# Nanobody edits against a CdiI immunity protein domain from Pseudomonas

The target is the CdiI immunity protein domain-containing protein from Pseudomonas, and the chain used here may be only one domain of it.

Target sequence: MSARFPALFQFLAGYFHEDWSCDHESEDDVVRSFVAESSPERISQVKDELQVVLRSIQSEEELQVFLFEEIGCSYYYPYAWPSGKAWLEHILSML

Starting nanobody, numbered sequentially along the chain shown: DVQLQASGGGSVQAGGSLRLSCVASQNIDLSGFVGWYRQVPGSQRERVALIVNERIRYAGSVEGRFTISRDNAKNSIYLQMNNLKPEDSAVYYCRAMYYKAYWGQGTQVTVSS

Every structure, contact and outcome below was computed by a prediction model; nothing was measured, so treat the effects on binding as reasonable guesses.

## CDR1 and CDR2 over the E60–E69 helix

The first mutant was F33R/L50G, with the starting design as the incumbent. The binder's F33, in CDR1, packed on the target's F68, while L50, in CDR2, made only slight contact with the target's E69. The pair is predicted to destabilize the complex by a large margin, so the incumbent stayed. The model gave no pose it trusted, which leaves no new contacts to read. Arginine places a charge where an aromatic ring met another, and glycine removes a side chain altogether. Either could plausibly hurt, and the pair can't separate them.

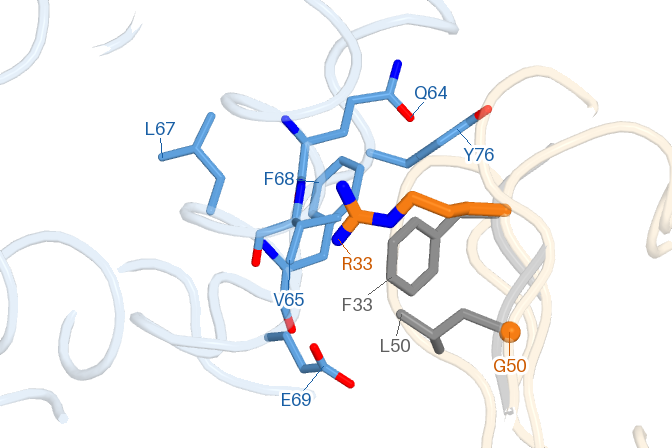
F33R/L50G laid onto the earlier design's pose, with the old side chains in gray, the new ones orange and target residues including Q64, V65, F68 and E69 in blue. Dashes in these pictures mark polar contacts in a single prediction; only those that persist from model to model count as bonds in the text.

Next came N53L, a single CDR2 edit. The binder's N53 only grazed E60, E61 and Q64 on the target. The mutant is a better predicted binder, and it became the incumbent. L53 packed on those same three residues instead of skimming them. A likely reason is that leucine's nonpolar bulk can rest against the carbon-rich parts of these long side chains, which a short, polar asparagine does poorly.

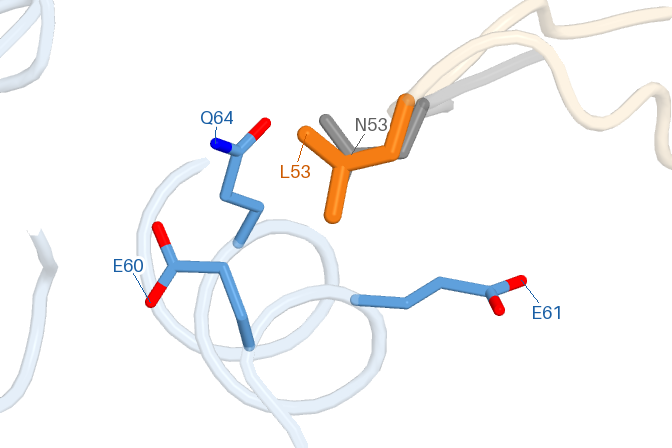
Close-up of N53L with target residues E60, E61 and Q64.

## CDR3 at E18–D19, and back to CDR2

K100N moved to CDR3. The binder's K100 sat close to the target's E18, D19, W20, S21, S74 and Y76, touching each only lightly. This mutant comes out far behind in the prediction, and the incumbent was kept. No reliable pose came back. Asparagine is shorter and uncharged, so the probable loss is a positive charge beside acidic E18 and D19, although such light contacts don't explain the size of the drop.

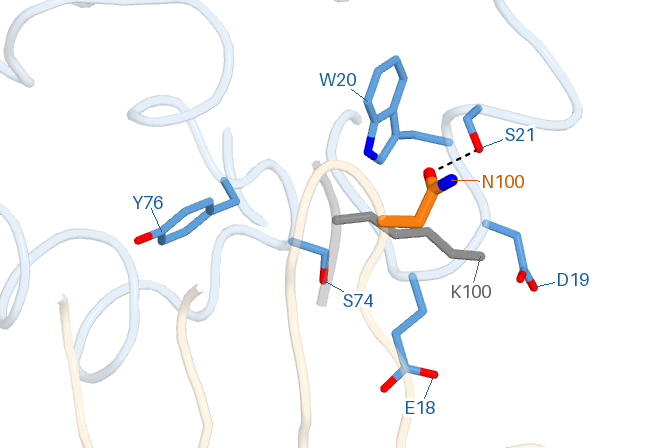
Close-up of K100N with target residues E18, D19, W20, S21, S74 and Y76.

L53N/Y98I combined a CDR2 edit with a CDR3 one. The binder's L53 packed on the target's E60, E61 and Q64, and its Y98 packed on the target's Y79. Together the edits are predicted to impair binding severely, so the incumbent held. The contacts could not be modelled with confidence. L53N alone would simply restore the starting design, which trailed by much less. That points to Y98I, or to the combination, for most of the predicted loss; isoleucine has no aromatic ring to offer Y79.

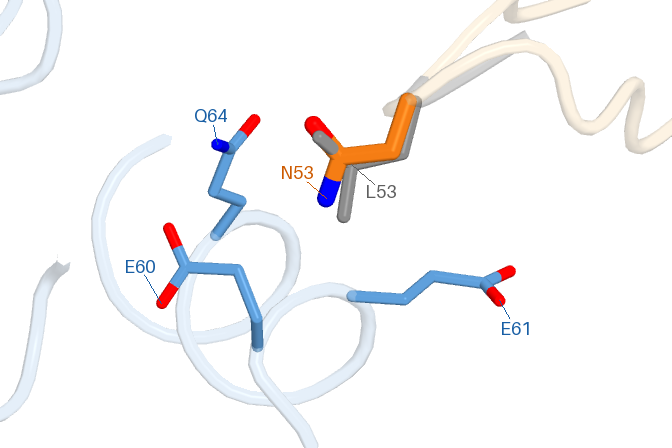
Close-up of the L53N edit with target residues E60, E61 and Q64.

L50T was tested alone. The binder's L50 lay lightly against V65 and E69 of the target. The mutant is a poorer predicted binder, by a clear but not drastic margin, and the incumbent remained. This time there was a pose to inspect. T50 formed a hydrogen bond to the target's E69, and the binder's V52 and R57 now packed on V65. In exchange, the binder's Y37 lost both its hydrogen bond to E69 and its packing there, and F33 lost its packing on Q64. Threonine is smaller and more polar than leucine, and its one new hydrogen bond probably didn't repay those losses.

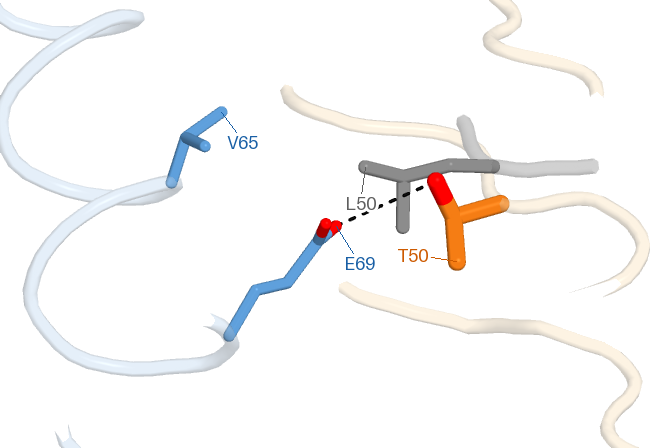
Close-up of L50T with target residues V65 and E69.

## The CDR3 tyrosines facing W20 and Y79

Y99D changed a central CDR3 residue. The binder's Y99 packed on the target's W20, Y75 and Y79, and its backbone hydrogen-bonded with the backbone of Y76. The edit is predicted to destabilize the complex strongly, and the incumbent stayed in place. With no dependable pose, the reason has to come from chemistry: aspartate swaps a large aromatic ring for a small negative charge, in a region that also holds the target's acidic E18, D19 and E25.

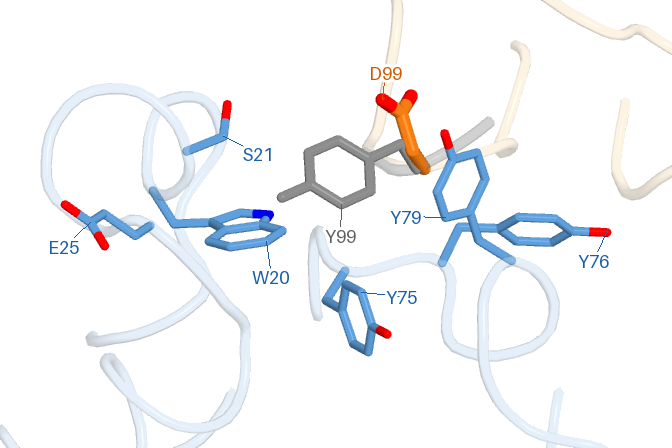
Y99D laid onto the earlier design's pose, with target residues including W20, E25, Y75, Y76 and Y79.

F33Y/R95Y paired CDR1 with the start of CDR3. The binder's F33 packed on Q64, F68 and E69, and the side chain of R95 hydrogen-bonded to the backbone of F68 on the target. This mutant is a much poorer predicted binder, so nothing was carried forward. Again the model offered no usable contacts. F33Y adds a polar hydroxyl to a ring that was packing, and R95Y puts a bulky ring at a new place. Which of them mattered is unresolved.

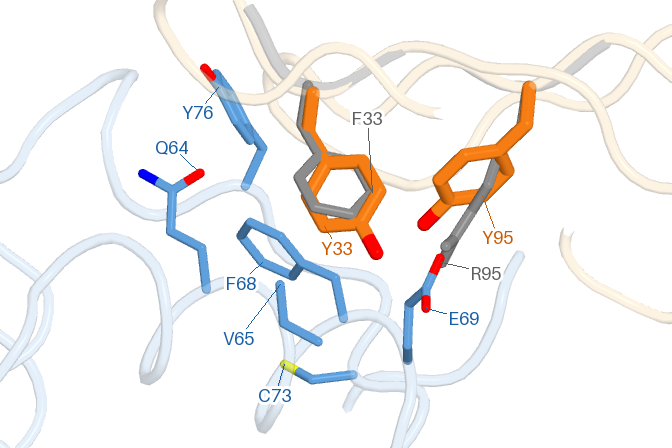
F33Y/R95Y laid onto the earlier design's pose, with target residues including Q64, F68, E69 and C73.

R55P/Y99F touched CDR2 and CDR3. The binder's R55 formed a salt bridge with the target's E61; Y99 still packed on W20, Y75 and Y79 and shared its backbone hydrogen bond with Y76. Binding is predicted to be far weaker with both edits, and the incumbent survived. The pose was not trustworthy. Proline cannot keep a salt bridge and also stiffens a loop, whereas Y99F removes only a hydroxyl. R55P looks like the harsher change, but the pair doesn't prove it.

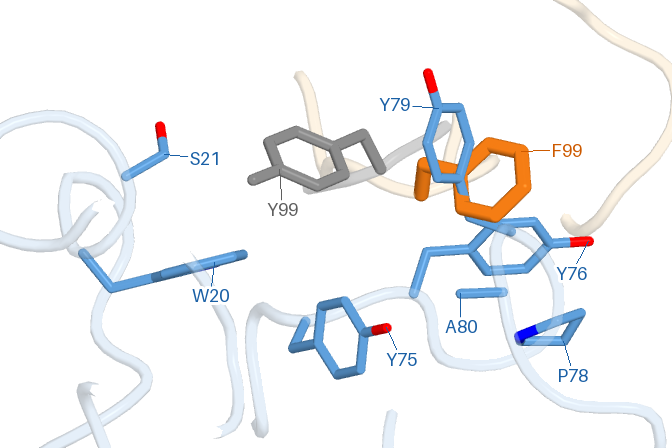
The Y99F edit laid onto the earlier design's pose, with target residues including W20, Y75, Y76 and Y79.

L50E/Y98F followed. The binder's L50 made its light contacts with V65 and E69, and Y98 packed on Y79 of the target. The mutant falls far behind in the prediction, leaving the incumbent unchanged. No credible pose emerged. Glutamate near the target's own E69 would bring two negative charges together, a likely source of trouble. Y98F costs just a hydroxyl, yet its share can't be ruled out.

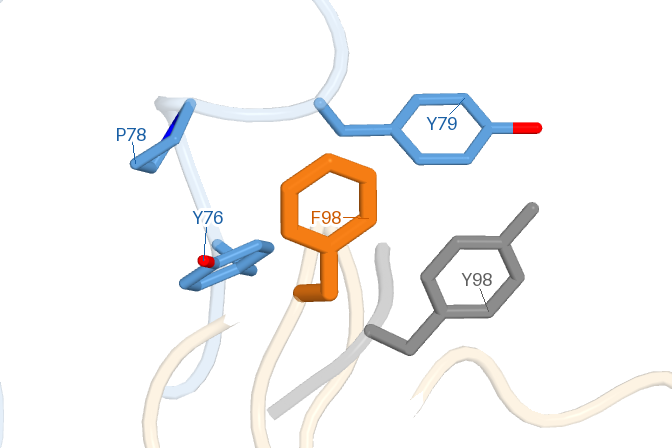
The Y98F edit laid onto the earlier design's pose, with target residues Y76, P78 and Y79.

Y99G was a single edit at the residue that packed on the target's W20, Y75 and Y79. It is predicted to impair binding by a large margin, and the incumbent stood. The model could not place this mutant confidently either. Glycine has no side chain to fill the space between those aromatics, which is probably reason enough.

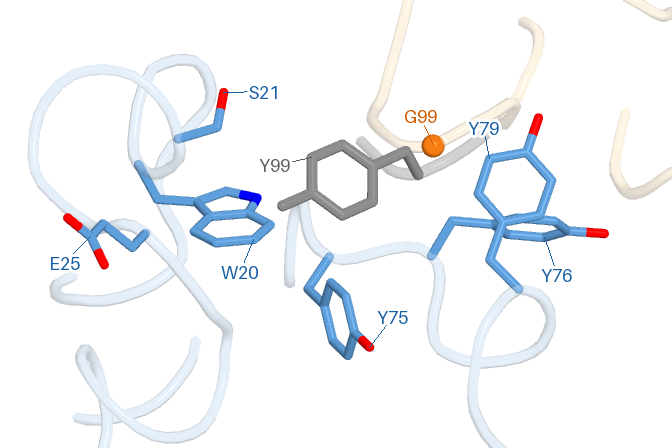
Close-up of Y99G with target residues including W20, Y75, Y76 and Y79.

## Positions 50, 53, 99 and 100

L50I/Y99R joined a CDR2 edit to another change at 99. The binder's L50 lightly touched V65 and E69, while Y99 had the aromatic packing and backbone hydrogen bond already described. The pair is predicted to improve binding, and it became the incumbent. I50 kept the same light contacts. R99 still packed on the target's W20 and Y79, kept the backbone hydrogen bond with Y76, and added a side-chain hydrogen bond to the backbone of E25. Elsewhere, the side chain of K100 gained a hydrogen bond to the backbone of E18, while M97 lost its packing on S74. Arginine is long enough to cover the aromatics and carries a charge suited to an acidic area, but I50 may deserve part of the credit.

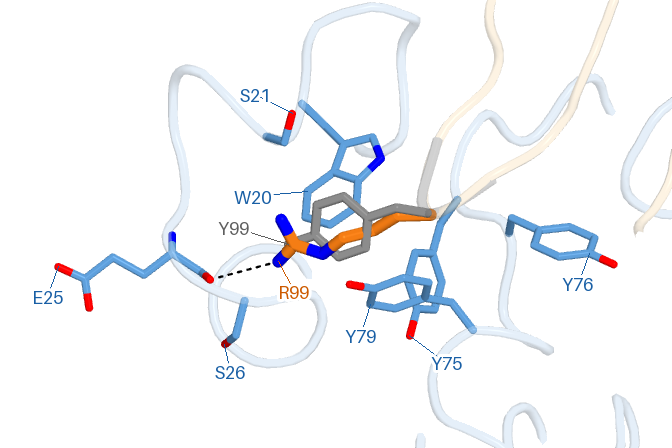
Close-up of the Y99R edit with target residues including W20, E25, Y76 and Y79.

I50T then tested threonine against isoleucine. The binder's I50 was in slight contact with V65 and E69. The mutant comes out behind in the prediction, plainly rather than hugely, and the incumbent was retained. T50 packed on the target's E69 and hydrogen-bonded to it. V52 and R57 gained packing on V65, and R55 gained packing on E61. Against that, Y37 lost its hydrogen bond to E69, and R57 lost both its packing on E61 and its salt bridge with E62. As with L50T, the more polar residue won its own bond while its neighbors lost theirs.

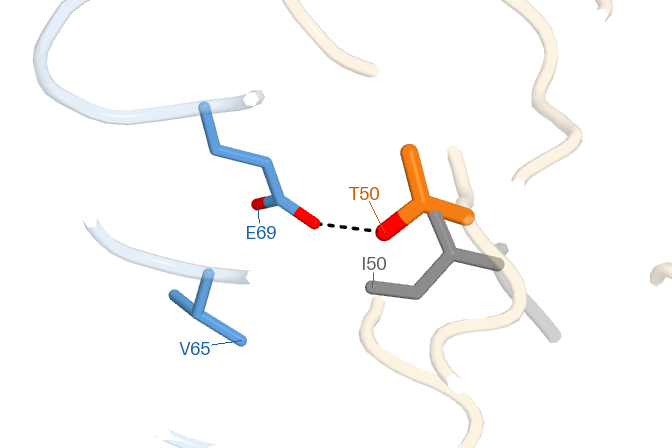
Close-up of I50T with target residues V65 and E69.

L53Y returned to the CDR2 leucine that packed on the target's E60, E61 and Q64. The edit is predicted to destabilize the complex greatly, so the incumbent was untouched. No firm pose was available. Tyrosine is larger and more rigid than leucine, so poor fit is a reasonable guess, though an unconfirmed one.

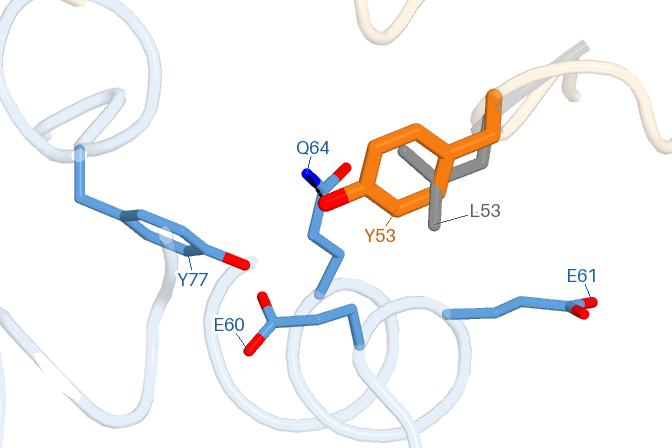
Close-up of L53Y with target residues E60, E61, Q64 and Y77.

R99Y/K100R altered two neighbors in CDR3. The binder's R99 packed on W20 and Y79, with hydrogen bonds to the backbones of E25 and Y76; K100 packed on W20 and hydrogen-bonded to the backbone of E18. The double mutant is a better predicted binder and took over as the incumbent. Y99 packed on the target's W20, S21, Y75 and Y79 and kept the backbone bond with Y76. R100 held the bond to E18 and added a salt bridge with D19, and M97 regained its packing on S74. An aromatic ring among aromatics beside a positive charge among acids is a sensible arrangement, but the two edits weren't separated.

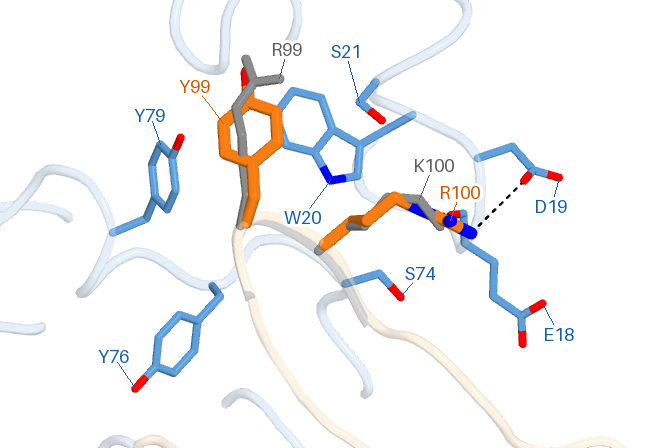
Close-up of R99Y/K100R with target residues including E18, D19, W20 and Y79.

## The rest of CDR3, from 95 to 99

M97Y/Y98F changed adjacent residues. The binder's M97 packed on F68, S74 and Y76, and Y98 packed on Y79 of the target. The pair is predicted to impair binding heavily, and the incumbent remained. The model produced no pose worth interpreting. Replacing flexible methionine with a rigid ring may crowd a space shared by three target residues, but Y98F could also contribute.

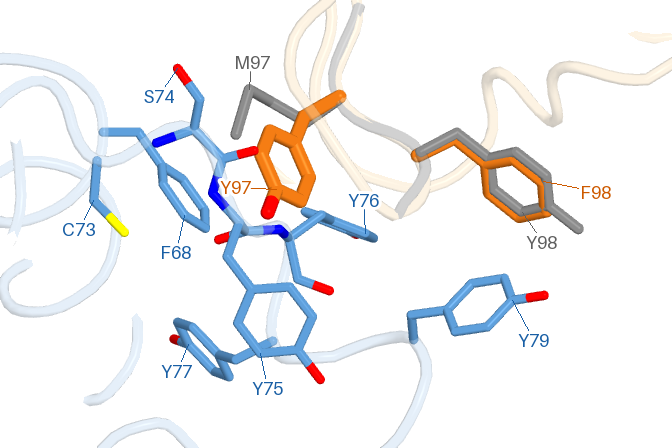
M97Y/Y98F laid onto the earlier design's pose, with target residues including F68, S74, Y76 and Y79.

Y98L/Y99E removed both tyrosines. The binder's Y98 packed on Y79, and Y99 on W20, S21, Y75 and Y79, with its backbone bond to Y76. This mutant is a far poorer predicted binder, and the incumbent stayed. Contacts could not be assigned reliably. Two aromatic rings are gone and a negative charge arrives near acidic target residues, so the result fits Y99D, although the blame can't be divided.

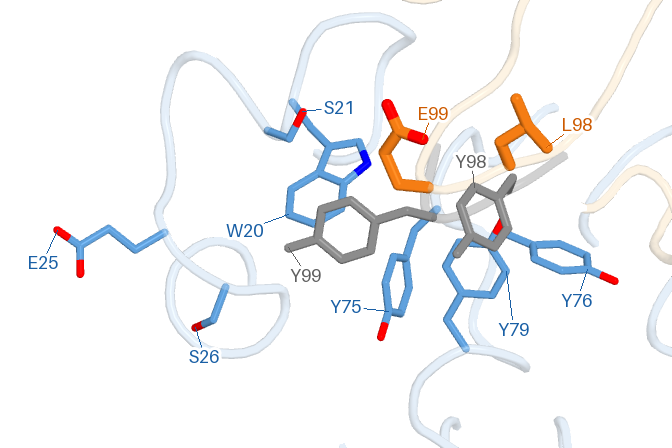
Close-up of Y98L/Y99E with target residues including W20, E25, Y75 and Y79.

R95L was a single edit at the base of CDR3. The side chain of the binder's R95 hydrogen-bonded to the backbone of the target's F68. The mutant comes out ahead in the prediction and became the incumbent. L95 itself made no steady contact with the target, while the binder's R47 gained packing on E69 and W103 gained packing on E18. Those framework contacts may help, but they don't fully explain why losing a hydrogen bond was favorable.

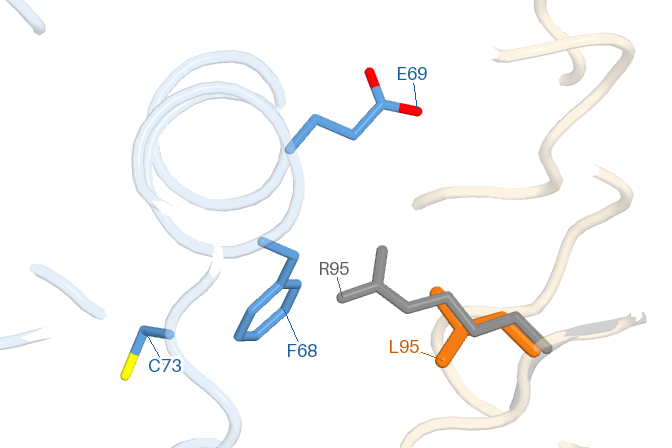
Close-up of R95L with target residues F68, E69 and C73.

That mutant is the overall best. It differs from the starting design by L50I, N53L, R95L and K100R, and is predicted to bind far better.

Final design: DVQLQASGGGSVQAGGSLRLSCVASQNIDLSGFVGWYRQVPGSQRERVAIIVLERIRYAGSVEGRFTISRDNAKNSIYLQMNNLKPEDSAVYYCLAMYYRAYWGQGTQVTVSS

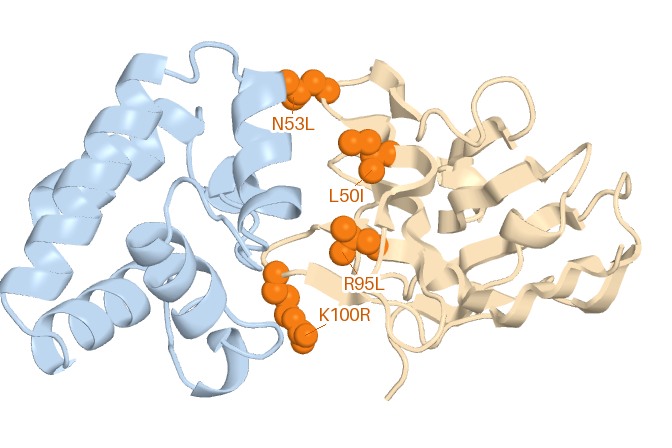
The whole final complex, with the target pale blue, the binder pale orange and the side chains that differ from the start shown as orange spheres.

## What this target wants from a binder

The predictions favor a nonpolar CDR2 contact beside the target's E60, E61 and Q64. At 53, leucine did better than asparagine, and tyrosine did much worse. Around it, the binder's R47, R55 and R57 form salt bridges with the acidic E61, E62 and E69, so positive charge is worth keeping there. At 50, a branched nonpolar residue is the safer choice: threonine lost twice, despite its hydrogen bond to E69. Isoleucine's advantage over leucine was never isolated.

In CDR3, position 99 needs a side chain large enough to cover the target's W20 and Y79. Tyrosine does this, and arginine was tolerated alongside L50I. Aspartate and glycine each failed alone, and glutamate failed in a pair, so small or acidic residues are best avoided. Position 100 favors a positive charge near E18 and D19; asparagine was much worse, while arginine's gain over lysine came together with R99Y.

Keep F33, M97 and Y98 as the default. Every replacement tried there did badly, but always in a pair, so their individual importance remains uncertain. Position 95 is a useful caution: leucine was favored over an arginine that had a visible hydrogen bond. A contact in a predicted structure is a reason to test a residue, not proof that it helps.